The target was a DUF3060 domain-containing protein from Mycolicibacterium, and the sequence used may represent just one domain of it. The site of interest was a surface made mostly of strands and loops, including the C-terminal end of the chain.

Target sequence: MVAGLLTVPLAVGAPHAAAVNDDTHIVGTGVTQTLDCHGGTLFVNGSGNNITAFGTCWAVTVQGSSNTVIADTIINDVTAYGFNQTVIFHNGDPALIDVGHQLGLGNRLNKIP

The binder was an antibody Fv, with one heavy and one light variable domain.

Starting design: VH: QVQLQESGAEVMKPGASVKISCKATGYTISQFFLEWVKQRPGHGLEWIGEINADIHHIYYNEKFKGKATFTADTSSNTAYMQLSSLTSEDSAVYYCARENSPLDYWGQGTTLTVSS VL: DIELTQSPATLSVTPGDSVSLSCRASQSVSTQLHWYQQKSHESPRLLIKYTSQSESGIPSRFSGSGSGTDFTLSINSVETEDFGMYFCQQDYYAPFTFGGGTKLEIK

Predicted complex (target, then binder):
């Protein structure tokens, strides 16, 4: 992660209630973390990561394999790329976009109040 | 080959407790959500809830909170459901099933009969 | 809870007939509606996932359609091995729920 650690700059002064620049990026393998989205988008890239997101996320995007996100509130969308991804949320009515489900890639996107 | 093997049929008296096992072969049980489903004769299927041991997730359908308790033993690759304070309403076939978008492998079912 | 209402409760048909089974949700489940077959004395078997995607090994005579609240399982040219119960399931919004089932039986 030297010079190319993250290609997405940290949001400065952006509102959290919309598609804002104050996004959170998780990049790794087997990362277990609890965080607050602060109204931004949560990106999870890698394999076997387990993320608990409290507060409100604008969106959740997972890429790679076998990542799990349990979120409190998601507003706009949940998007899964890759396979064996899990995104569970308790509140909100986001669009659920499973890019790979037509190929039987085992992604799971659910609301569990 | 993925397979879920449940414990055998049980005949129990009202007020007792029973523990149903679900042993996985062909995959590691803690890597997927494992769901439990109740089927009464002549009724549909009822979702009891689910467990994923790797992420320490357990969720119960409100209807079964206090009735059902899920555990898993990763060393034996086996999940368990305990049903407490049995009544005749608990007489049913109980399935464990692997969640892989959606329920792709099911146990053979455990028949529970609760009678005096 | 999201209620799934299957109709008809029973379909009596002759092998070779084509049939449609209905599943209606009390609120939108998007495309997260799945179909299972359960033959007598067997566990349920996944047929169709996400409304219209066949599970591996399922005969092509089974197909699914719909979205939102109205879903259909179609069986083109019923075979004798197809008789049994058919259940729809939603896993969009917990508690996850199943329909009451449609029994497909020989006429």
């Amino acid at each position: 992660m030297v010079a190319g650690l993250l290609t997405v700059p940290l949001a400065v002064g952006a509102p959290h209630a919309a598609a804002v620049n104050d996004d959170t990026h998780i990049v790794g393998t087997g990362v277990t973390q609890t965080l607050d989205c602060h109204g931004g988008t949560l990106f999870v890239n890698g394999s076997g990561n387990n993320i608990t997101a409290f507060g409100t996320c604008w969106a959740v995007t997972v890429q790679g394999s076998s990542n799990t996100v349990i979120a409190d509130t998601i507003i706009n969308d949940v998007t899964a790329y890759g396979f064996n991804q899990t995104v569970i949320f308790h509140n909100g009515d986001p669009a659920l976009i499973d890019v790979g489900h037509q190929l039987g890639l085992g992604n799971r996107l659910n609301k569990i109040p | 080959q993925v397979q879920l093997q449940e414990s055998g049929a049980e005949v129990m008296k009202p007020g007792a407790s029973v523990k149903i096992s679900c042993k996985a072969t062909g995959y590691t049980i803690s890597q997927f959500f494992l769901e439990w489903v109740k089927q009464r004769p002549g009724h549909g299927l009822e979702w009891i809830g689910e467990i994923n041991a790797d992420i320490h997730h357990i969720y119960y359908n409100e209807k079964f909170k206090g009735k059902a308790t899920f555990t898993a033993d990763t060393s034996s690759n086996t999940a368990y459901m305990q049903l407490s304070s049995l009544t005749s309403e608990d007489s049913a076939v109980y399935y464990c099933a692997r969640e892989n978008s959606p329920l792709d492998y099911w146990g053979q079912g455990t028949t529970l009969t609760v009678s005096s | 809870d999201i209620e799934l209402t299957q109709s008809p409760a029973t379909l009596s048909v002759t092998p070779g007939d084509s049939v449609s089974l209905s599943c209606r949700a009390s609120q939108s489940v998007s495309t997260q509606l799945h179909w299972y077959q359960q033959k007598s004395h067997e566990s349920p078997r996944l047929l169709i996932k996400y409304t219209s995607q066949s599970e591996s090994g399922i005969p092509s005579r089974f197909s699914g359609s719909g979205s939102g609240t109205d879903f259909t399982l179609s069986i083109n040219s019923v075979e004798t091995e197809d008789f049994g119960m058919y259940f729809c399931q939603q896993d969009y919004y917990a508690p996850f729920t199943f329909g009451g089932g449609t029994k497909l039986e020989i006429k």

Numbering runs sequentially along each chain rather than following an antibody scheme, and binder residues are marked heavy or light. The target's site included strand residues such as T68, I70, T86, I88 and R108 to K111, loop residues G106, N107, I112 and P113, and the helical H101.

All structures and binding effects here were computed rather than measured, so they may be mistaken. In each round, a script made substitutions in the best design so far, called the parent sequence, and the variant was compared with that parent. The starting design could not be placed reliably on the target.

## Round 1: heavy 59, light 53 and 92

The first round combined Y to F at heavy position 59, Q to A at light position 53 and Y to M at light position 92, and the variant ranked lower. These positions lay in CDR-H2, CDR-L2 and CDR-L3, respectively. Each substitution removed a polar group capable of hydrogen bonding, but neither design had a dependable binding mode, so no particular contact could be blamed. The starting design remained the parent sequence.

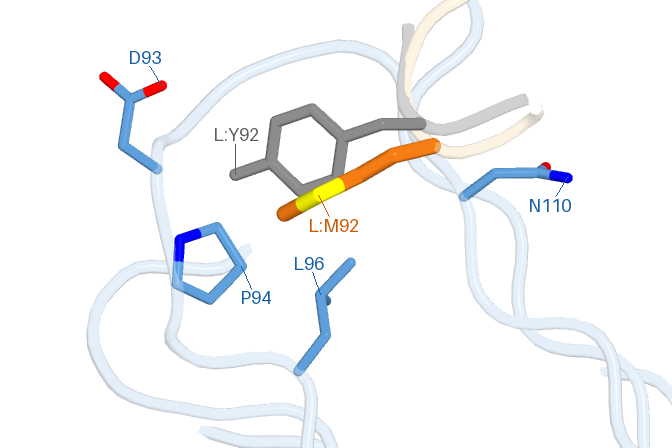
Y to M at light position 92 is shown near target D93, P94, L96 and N110, with the old side chain gray, the new one orange and target residues blue. In every panel, a dashed line is a polar contact in that particular model; the discussion ignores those that don't recur across predictions.

## Round 2: heavy 50

Changing E to K at heavy position 50, in CDR-H2, was predicted to weaken binding. The placement was uncertain both before and after, leaving no contacts to compare. Because this charge reversal came alone, it suggested that the position suited an acid better than a base. The glutamate was kept.

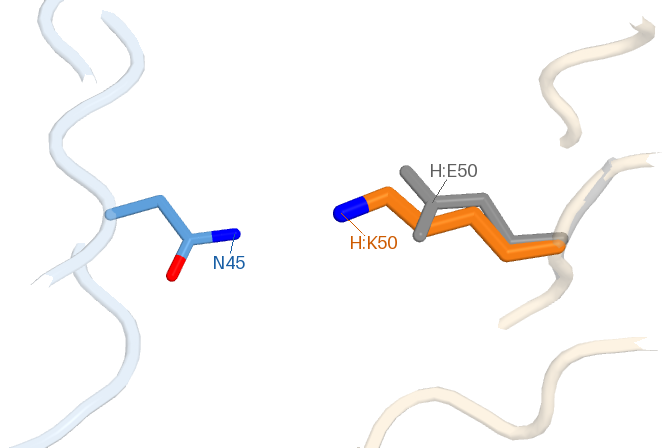
E to K at heavy position 50 is shown near target N45, with the old binder superimposed on the new pose.

## Round 3: heavy 59 and 101, light 96

A variant with Y to F at heavy position 59, S to I at heavy position 101 and F to Y at light position 96 underperformed in silico. It traded hydroxyl-bearing side chains for nonpolar ones in CDR-H2 and CDR-H3, and added a hydroxyl in CDR-L3. Again no trustworthy complex emerged to explain the result, and all three were dropped.

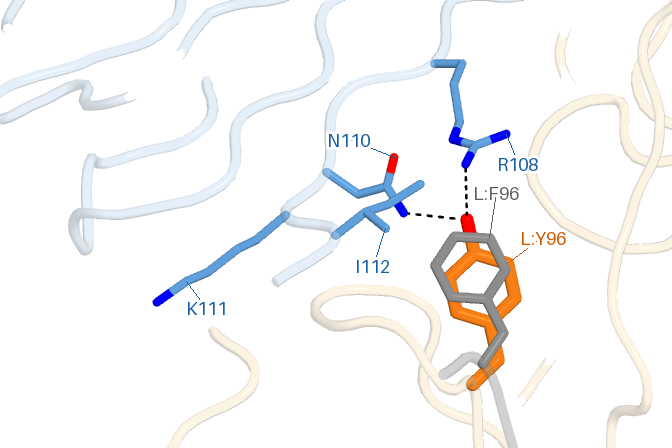
F to Y at light position 96 is shown with target R108, N110, K111 and I112.

## Round 4: heavy 59

On its own, Y to V at heavy position 59 gave a predicted loss. A short, branched hydrocarbon replaced a large aromatic side chain, and the binding mode stayed unresolved. Valine was a poorer choice in this background, for reasons the structures could not supply, and the parent sequence was unchanged.

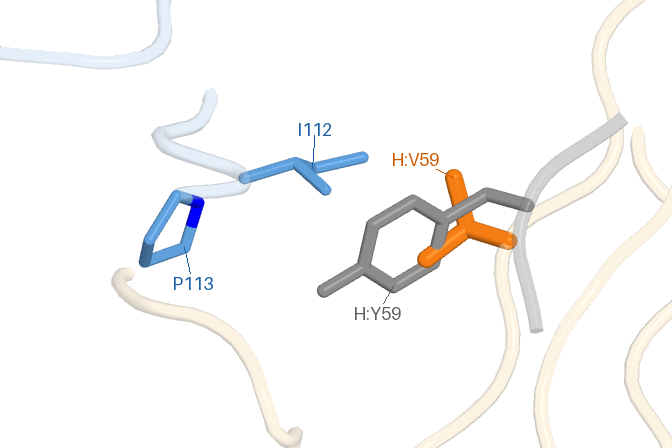
Y to V at heavy position 59 is shown beside target I112 and P113.

## Round 5: light 91

With D to E at light position 91, in CDR-L3, the design was predicted to bind better. The antibody now took up a credible position on the target, with the backbone of light E91 hydrogen bonding to target N110.

Glutamate kept the charge and added one methylene group. Since the bond came from the main chain, it did not directly explain the gain, although replacing aspartate may have let the loop adopt a more suitable shape. This variant became the parent sequence.

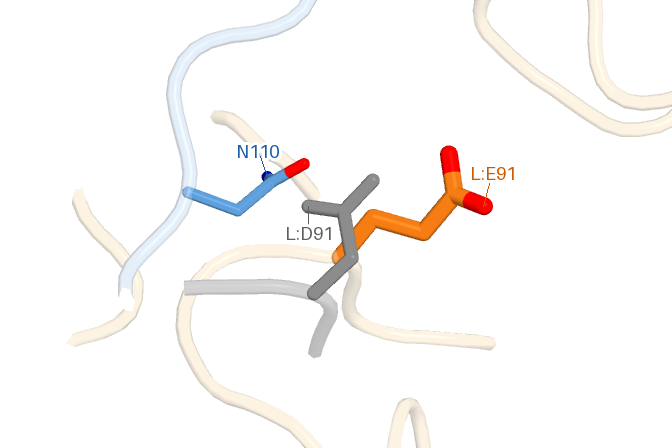
D to E at light position 91 is shown with target N110.

## Round 6: heavy 33, light 32

Pairing F to I at heavy position 33 with Q to D at light position 32 produced a large predicted loss. In the parent, heavy F33 in CDR-H1 lay against target T86, I88 and R108, while light Q32 in CDR-L1 hydrogen bonded to the backbone of target L109. The variant had no reliable placement.

Isoleucine lacks the broad face of an aromatic ring, and aspartate is shorter than glutamine and lacks its amide donor. Either change could have done the damage, and neither was kept.

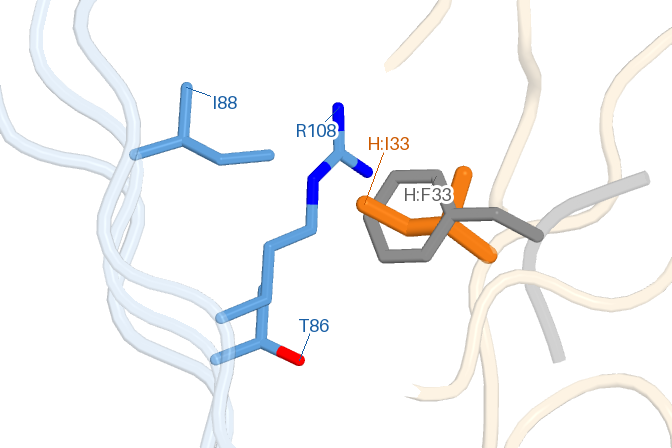
F to I at heavy position 33 is shown with target T86, I88 and R108.

## Round 7: heavy 33, 55 and 101

Three heavy-chain substitutions, F to L at position 33, I to Y at position 55 and S to E at position 101, together ranked far lower. Heavy F33 had covered target T86, I88 and R108, heavy I55 in CDR-H2 had rested on target T68, and heavy S101 had hydrogen bonded to the backbone of target N107. Afterward the complex was too uncertain to interpret.

Removing the ring at heavy 33 had again accompanied a steep predicted loss. However, a bulkier residue at heavy 55 or a charge near the target's backbone could also have been responsible. The variant was discarded.

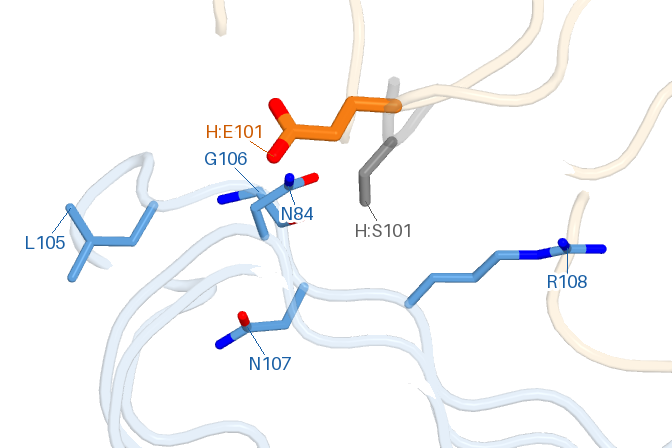
S to E at heavy position 101 is shown with target N84, L105, G106, N107 and R108.

## Round 8: heavy 35

The single substitution E to R at heavy position 35, in CDR-H1, was predicted to weaken binding severely. The glutamate had only grazed target R108, yet with arginine there the design lost its defined binding mode. A large positive side chain next to a target arginine probably brought repulsion or crowding. Even a marginal contact could therefore constrain the choice of residue, and heavy E35 stayed.

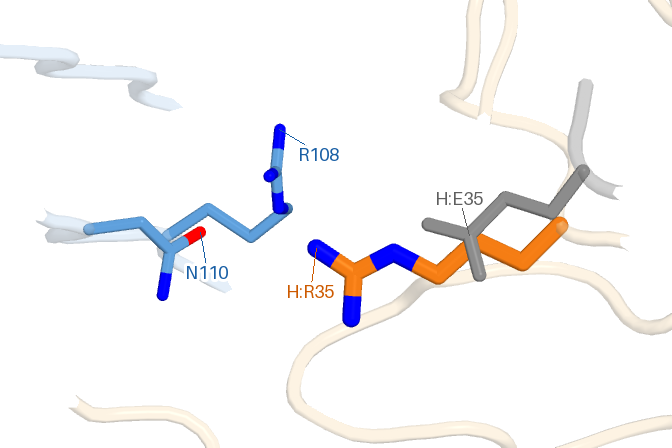
E to R at heavy position 35 is shown near target R108 and N110.

## Round 9: heavy 101

Substituting S to N at heavy position 101 left the ranking essentially unchanged. Serine had hydrogen bonded to the backbone of target N107, whereas asparagine lay against target G106 and N107 without that bond. The packing may have offset the missing bond, suggesting that this spot accepted more than one small, neutral polar residue. The parent sequence retained serine.

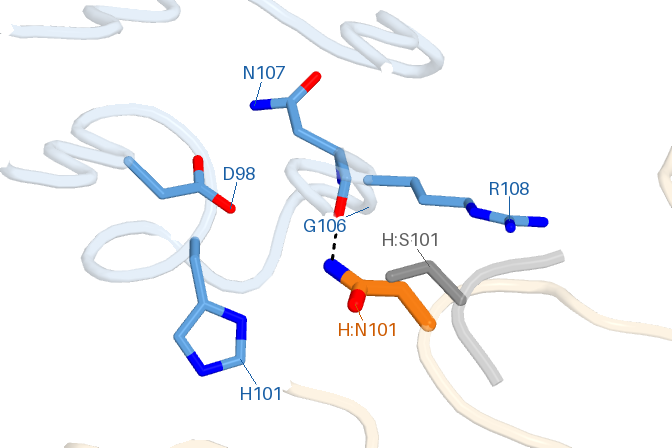
S to N at heavy position 101 is shown with target D98, H101, G106, N107 and R108.

## Round 10: heavy 59, light 32 and 96

This round joined Y to W at heavy position 59, Q to V at light position 32 and F to L at light position 96, and the design was predicted to bind much worse. Heavy Y59 had leaned on target I112 and P113, light Q32 had bonded to the backbone of target L109, and light F96 had sat against target R108, N110 and I112. No convincing arrangement remained in the variant.

Valine's side chain cannot hydrogen bond, leucine offers less flat surface than phenylalanine, and tryptophan demands more room than tyrosine. These possible costs could not be separated, and none of the substitutions went forward.

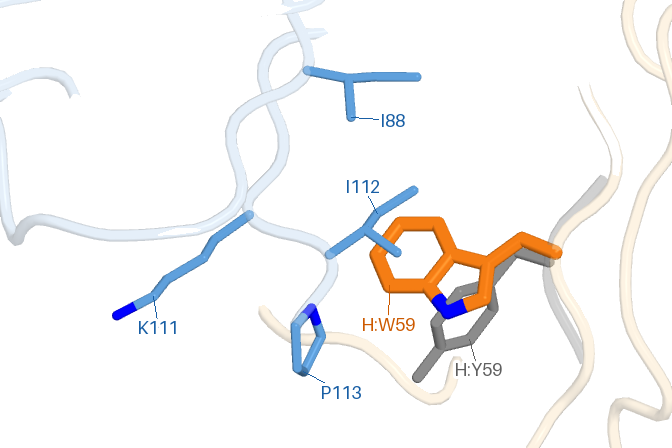
Y to W at heavy position 59 is shown with target I88, K111, I112 and P113, the variant being overlaid on the earlier design's pose.

## Round 11: heavy 54, light 31 and 91

The combination of D to K at heavy position 54, T to M at light position 31 and E to S at light position 91 outperformed the parent in silico. Heavy 54 in CDR-H2 and light 31 in CDR-L1 made no persistent contact with the target before or after. Light S91 preserved the main-chain hydrogen bond to target N110.

The contacts thus left the predicted gain unexplained, though they showed that the bond did not require an acidic side chain at light 91. All three substitutions entered the parent sequence.

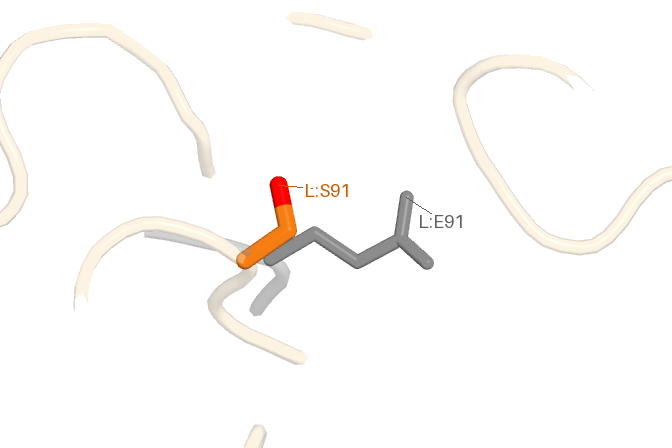
E to S at light position 91 is shown, with no target residue close enough to be drawn.

## Round 12: heavy 55 and 59, light 53

Introducing I to H at heavy position 55, Y to K at heavy position 59 and Q to K at light position 53 made the design underperform badly in silico. Heavy I55 had contacted target T68, heavy Y59 had contacted target I112, and light Q53 had brushed target H101 and G104. The variant could no longer be positioned with confidence.

Histidine may have been a poor substitute for a hydrocarbon contact, and the added lysines may have been unwelcome on a surface already carrying target R108 and K111. No single cause was isolated, and the parent sequence stood.

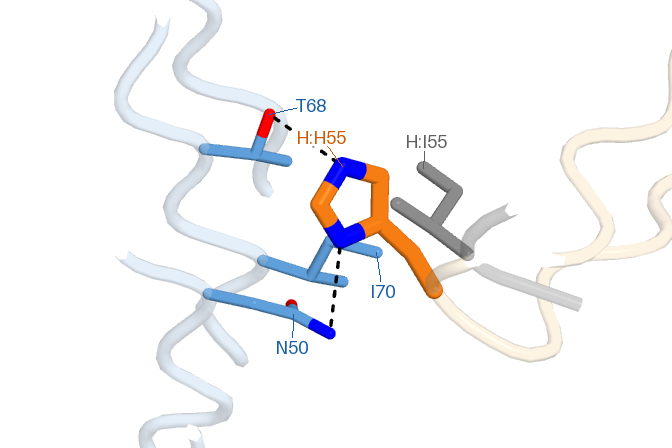
I to H at heavy position 55 is shown with target N50, T68 and I70.

## Round 13: light 93, 94 and 96

In CDR-L3, Y to E at light position 93, A to G at light position 94 and F to W at light position 96 were together predicted to strengthen binding. Light E93 lay against target K111 and P113, as the tyrosine had. Light G94 kept the backbone-to-backbone hydrogen bond with target K111 but gave up alanine's contact with target I112. Light W96 still met target R108 and N110, though no longer I112, and the bond from light S91 to target N110 disappeared.

The gain was therefore not a matter of adding contacts. Glutamate may have complemented the nearby lysine, although no salt bridge was seen, and the larger ring may have suited the arginine. All three were carried forward, with the credit undivided.

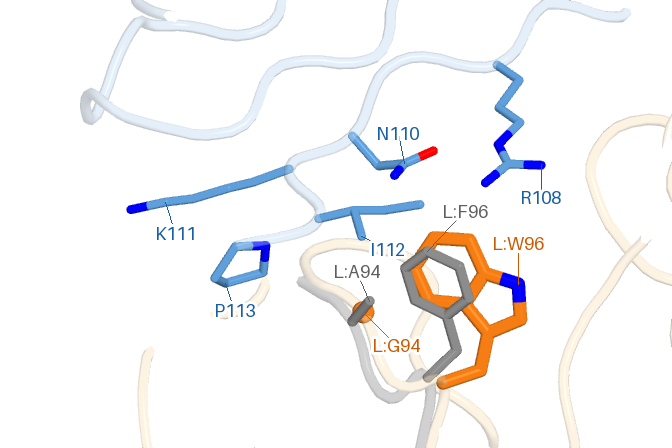
F to W at light position 96 and A to G at light position 94 are shown with target R108, N110, K111, I112 and P113.

## Round 14: heavy 29

An exchange of I to L at heavy position 29, in CDR-H1, made no appreciable difference to predicted binding. Neither residue maintained contact with the target, so a neutral result was unsurprising for two hydrophobic isomers. Isoleucine was retained.

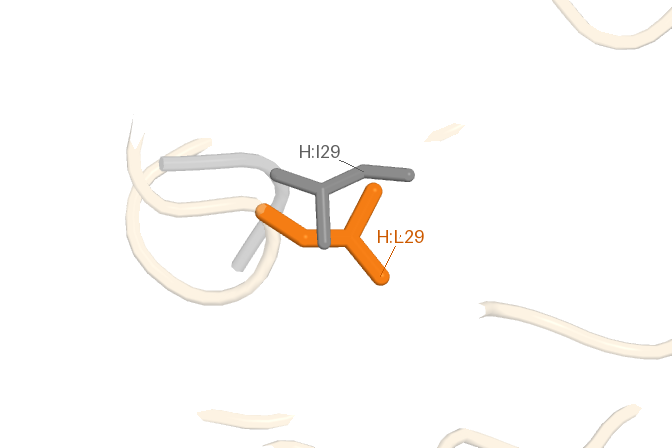
I to L at heavy position 29 is shown, with no target residue near enough to appear.

## Round 15: heavy 59 and 101

The variant carrying Y to S at heavy position 59 and S to T at heavy position 101 ranked higher. Where tyrosine had pressed on target I112, heavy S59 only skimmed target I112 and P113. Heavy S101 had contacted target G106 and N107 and bonded to the latter's backbone; threonine lost that bond but extended the packing to target R108.

Elsewhere, the framework residue heavy W47 met target P113, which light E93 released, and heavy I55 reached target I70. Threonine's methyl group may have improved the fit, or the smaller residue at heavy 59 may have let the target's tail settle differently. Since valine there had underperformed in the starting design, small size alone was no general rule. Both substitutions were kept.

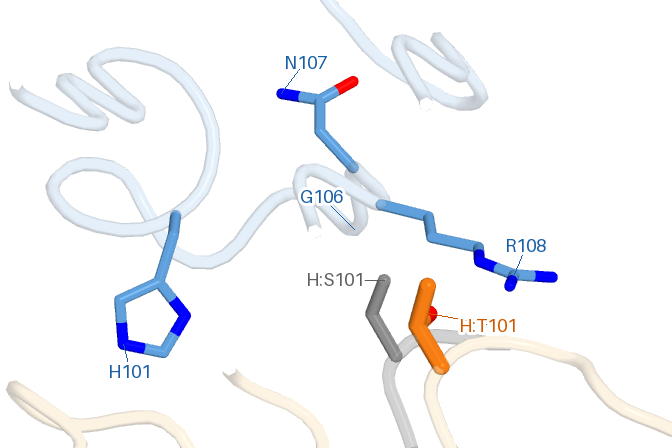
S to T at heavy position 101 is shown with target H101, G106, N107 and R108.

## What the predictions favored

The round 15 variant was the best design overall and ranked far higher than the start, with a moderately confident predicted interface.

Final design: VH: QVQLQESGAEVMKPGASVKISCKATGYTISQFFLEWVKQRPGHGLEWIGEINAKIHHISYNEKFKGKATFTADTSSNTAYMQLSSLTSEDSAVYYCARENTPLDYWGQGTTLTVSS VL: DIELTQSPATLSVTPGDSVSLSCRASQSVSMQLHWYQQKSHESPRLLIKYTSQSESGIPSRFSGSGSGTDFTLSINSVETEDFGMYFCQQSYEGPWTFGGGTKLEIK

It carried K54, S59 and T101 in the heavy chain, and M31, S91, E93, G94 and W96 in the light chain.

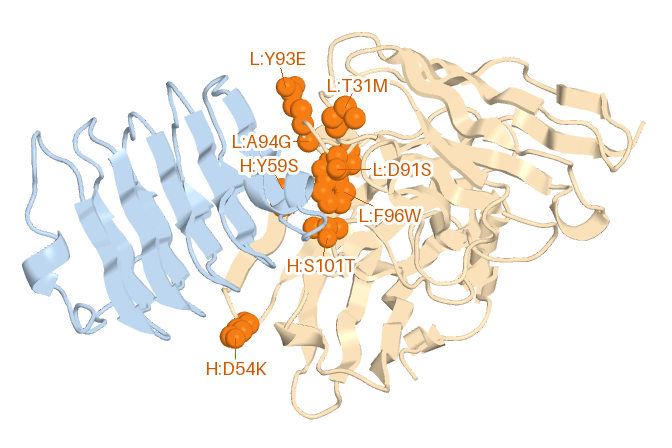
The whole final complex is shown with the target pale blue, the binder pale orange and the side chains that differ from the start as orange spheres.

The modelled interface centered on target R108, which formed a salt bridge with heavy E50 and lay against heavy T101 and light W96. The predictions favored acids at heavy 35 and 50, an aromatic ring at light 96, and a small, neutral polar residue at heavy 101. The salt bridge offered a plausible reason why lysine at heavy 50 had fared poorly.

On the neighboring strands, the favored design used hydrophobic packing: heavy F33 on target T86 and I88, heavy I55 on target N50 and I70, and heavy H57 on target I70. Heavy W47 covered target P113, and light Y92 covered target L96. The light chain also supplied hydrogen bonds to the target's backbone, from Q32 to L109, Y50 to N107, Q53 to H101 and G94 to K111, with light E93 alongside that lysine.

The clearest things to avoid were positive residues at heavy 35 or 50, each tested alone, and a return to aspartate at light 91. More tentatively, because these were changed only in combinations, the predictions favored keeping the ring at heavy 33, the isoleucine at heavy 55 and the glutamines at light 32 and 53.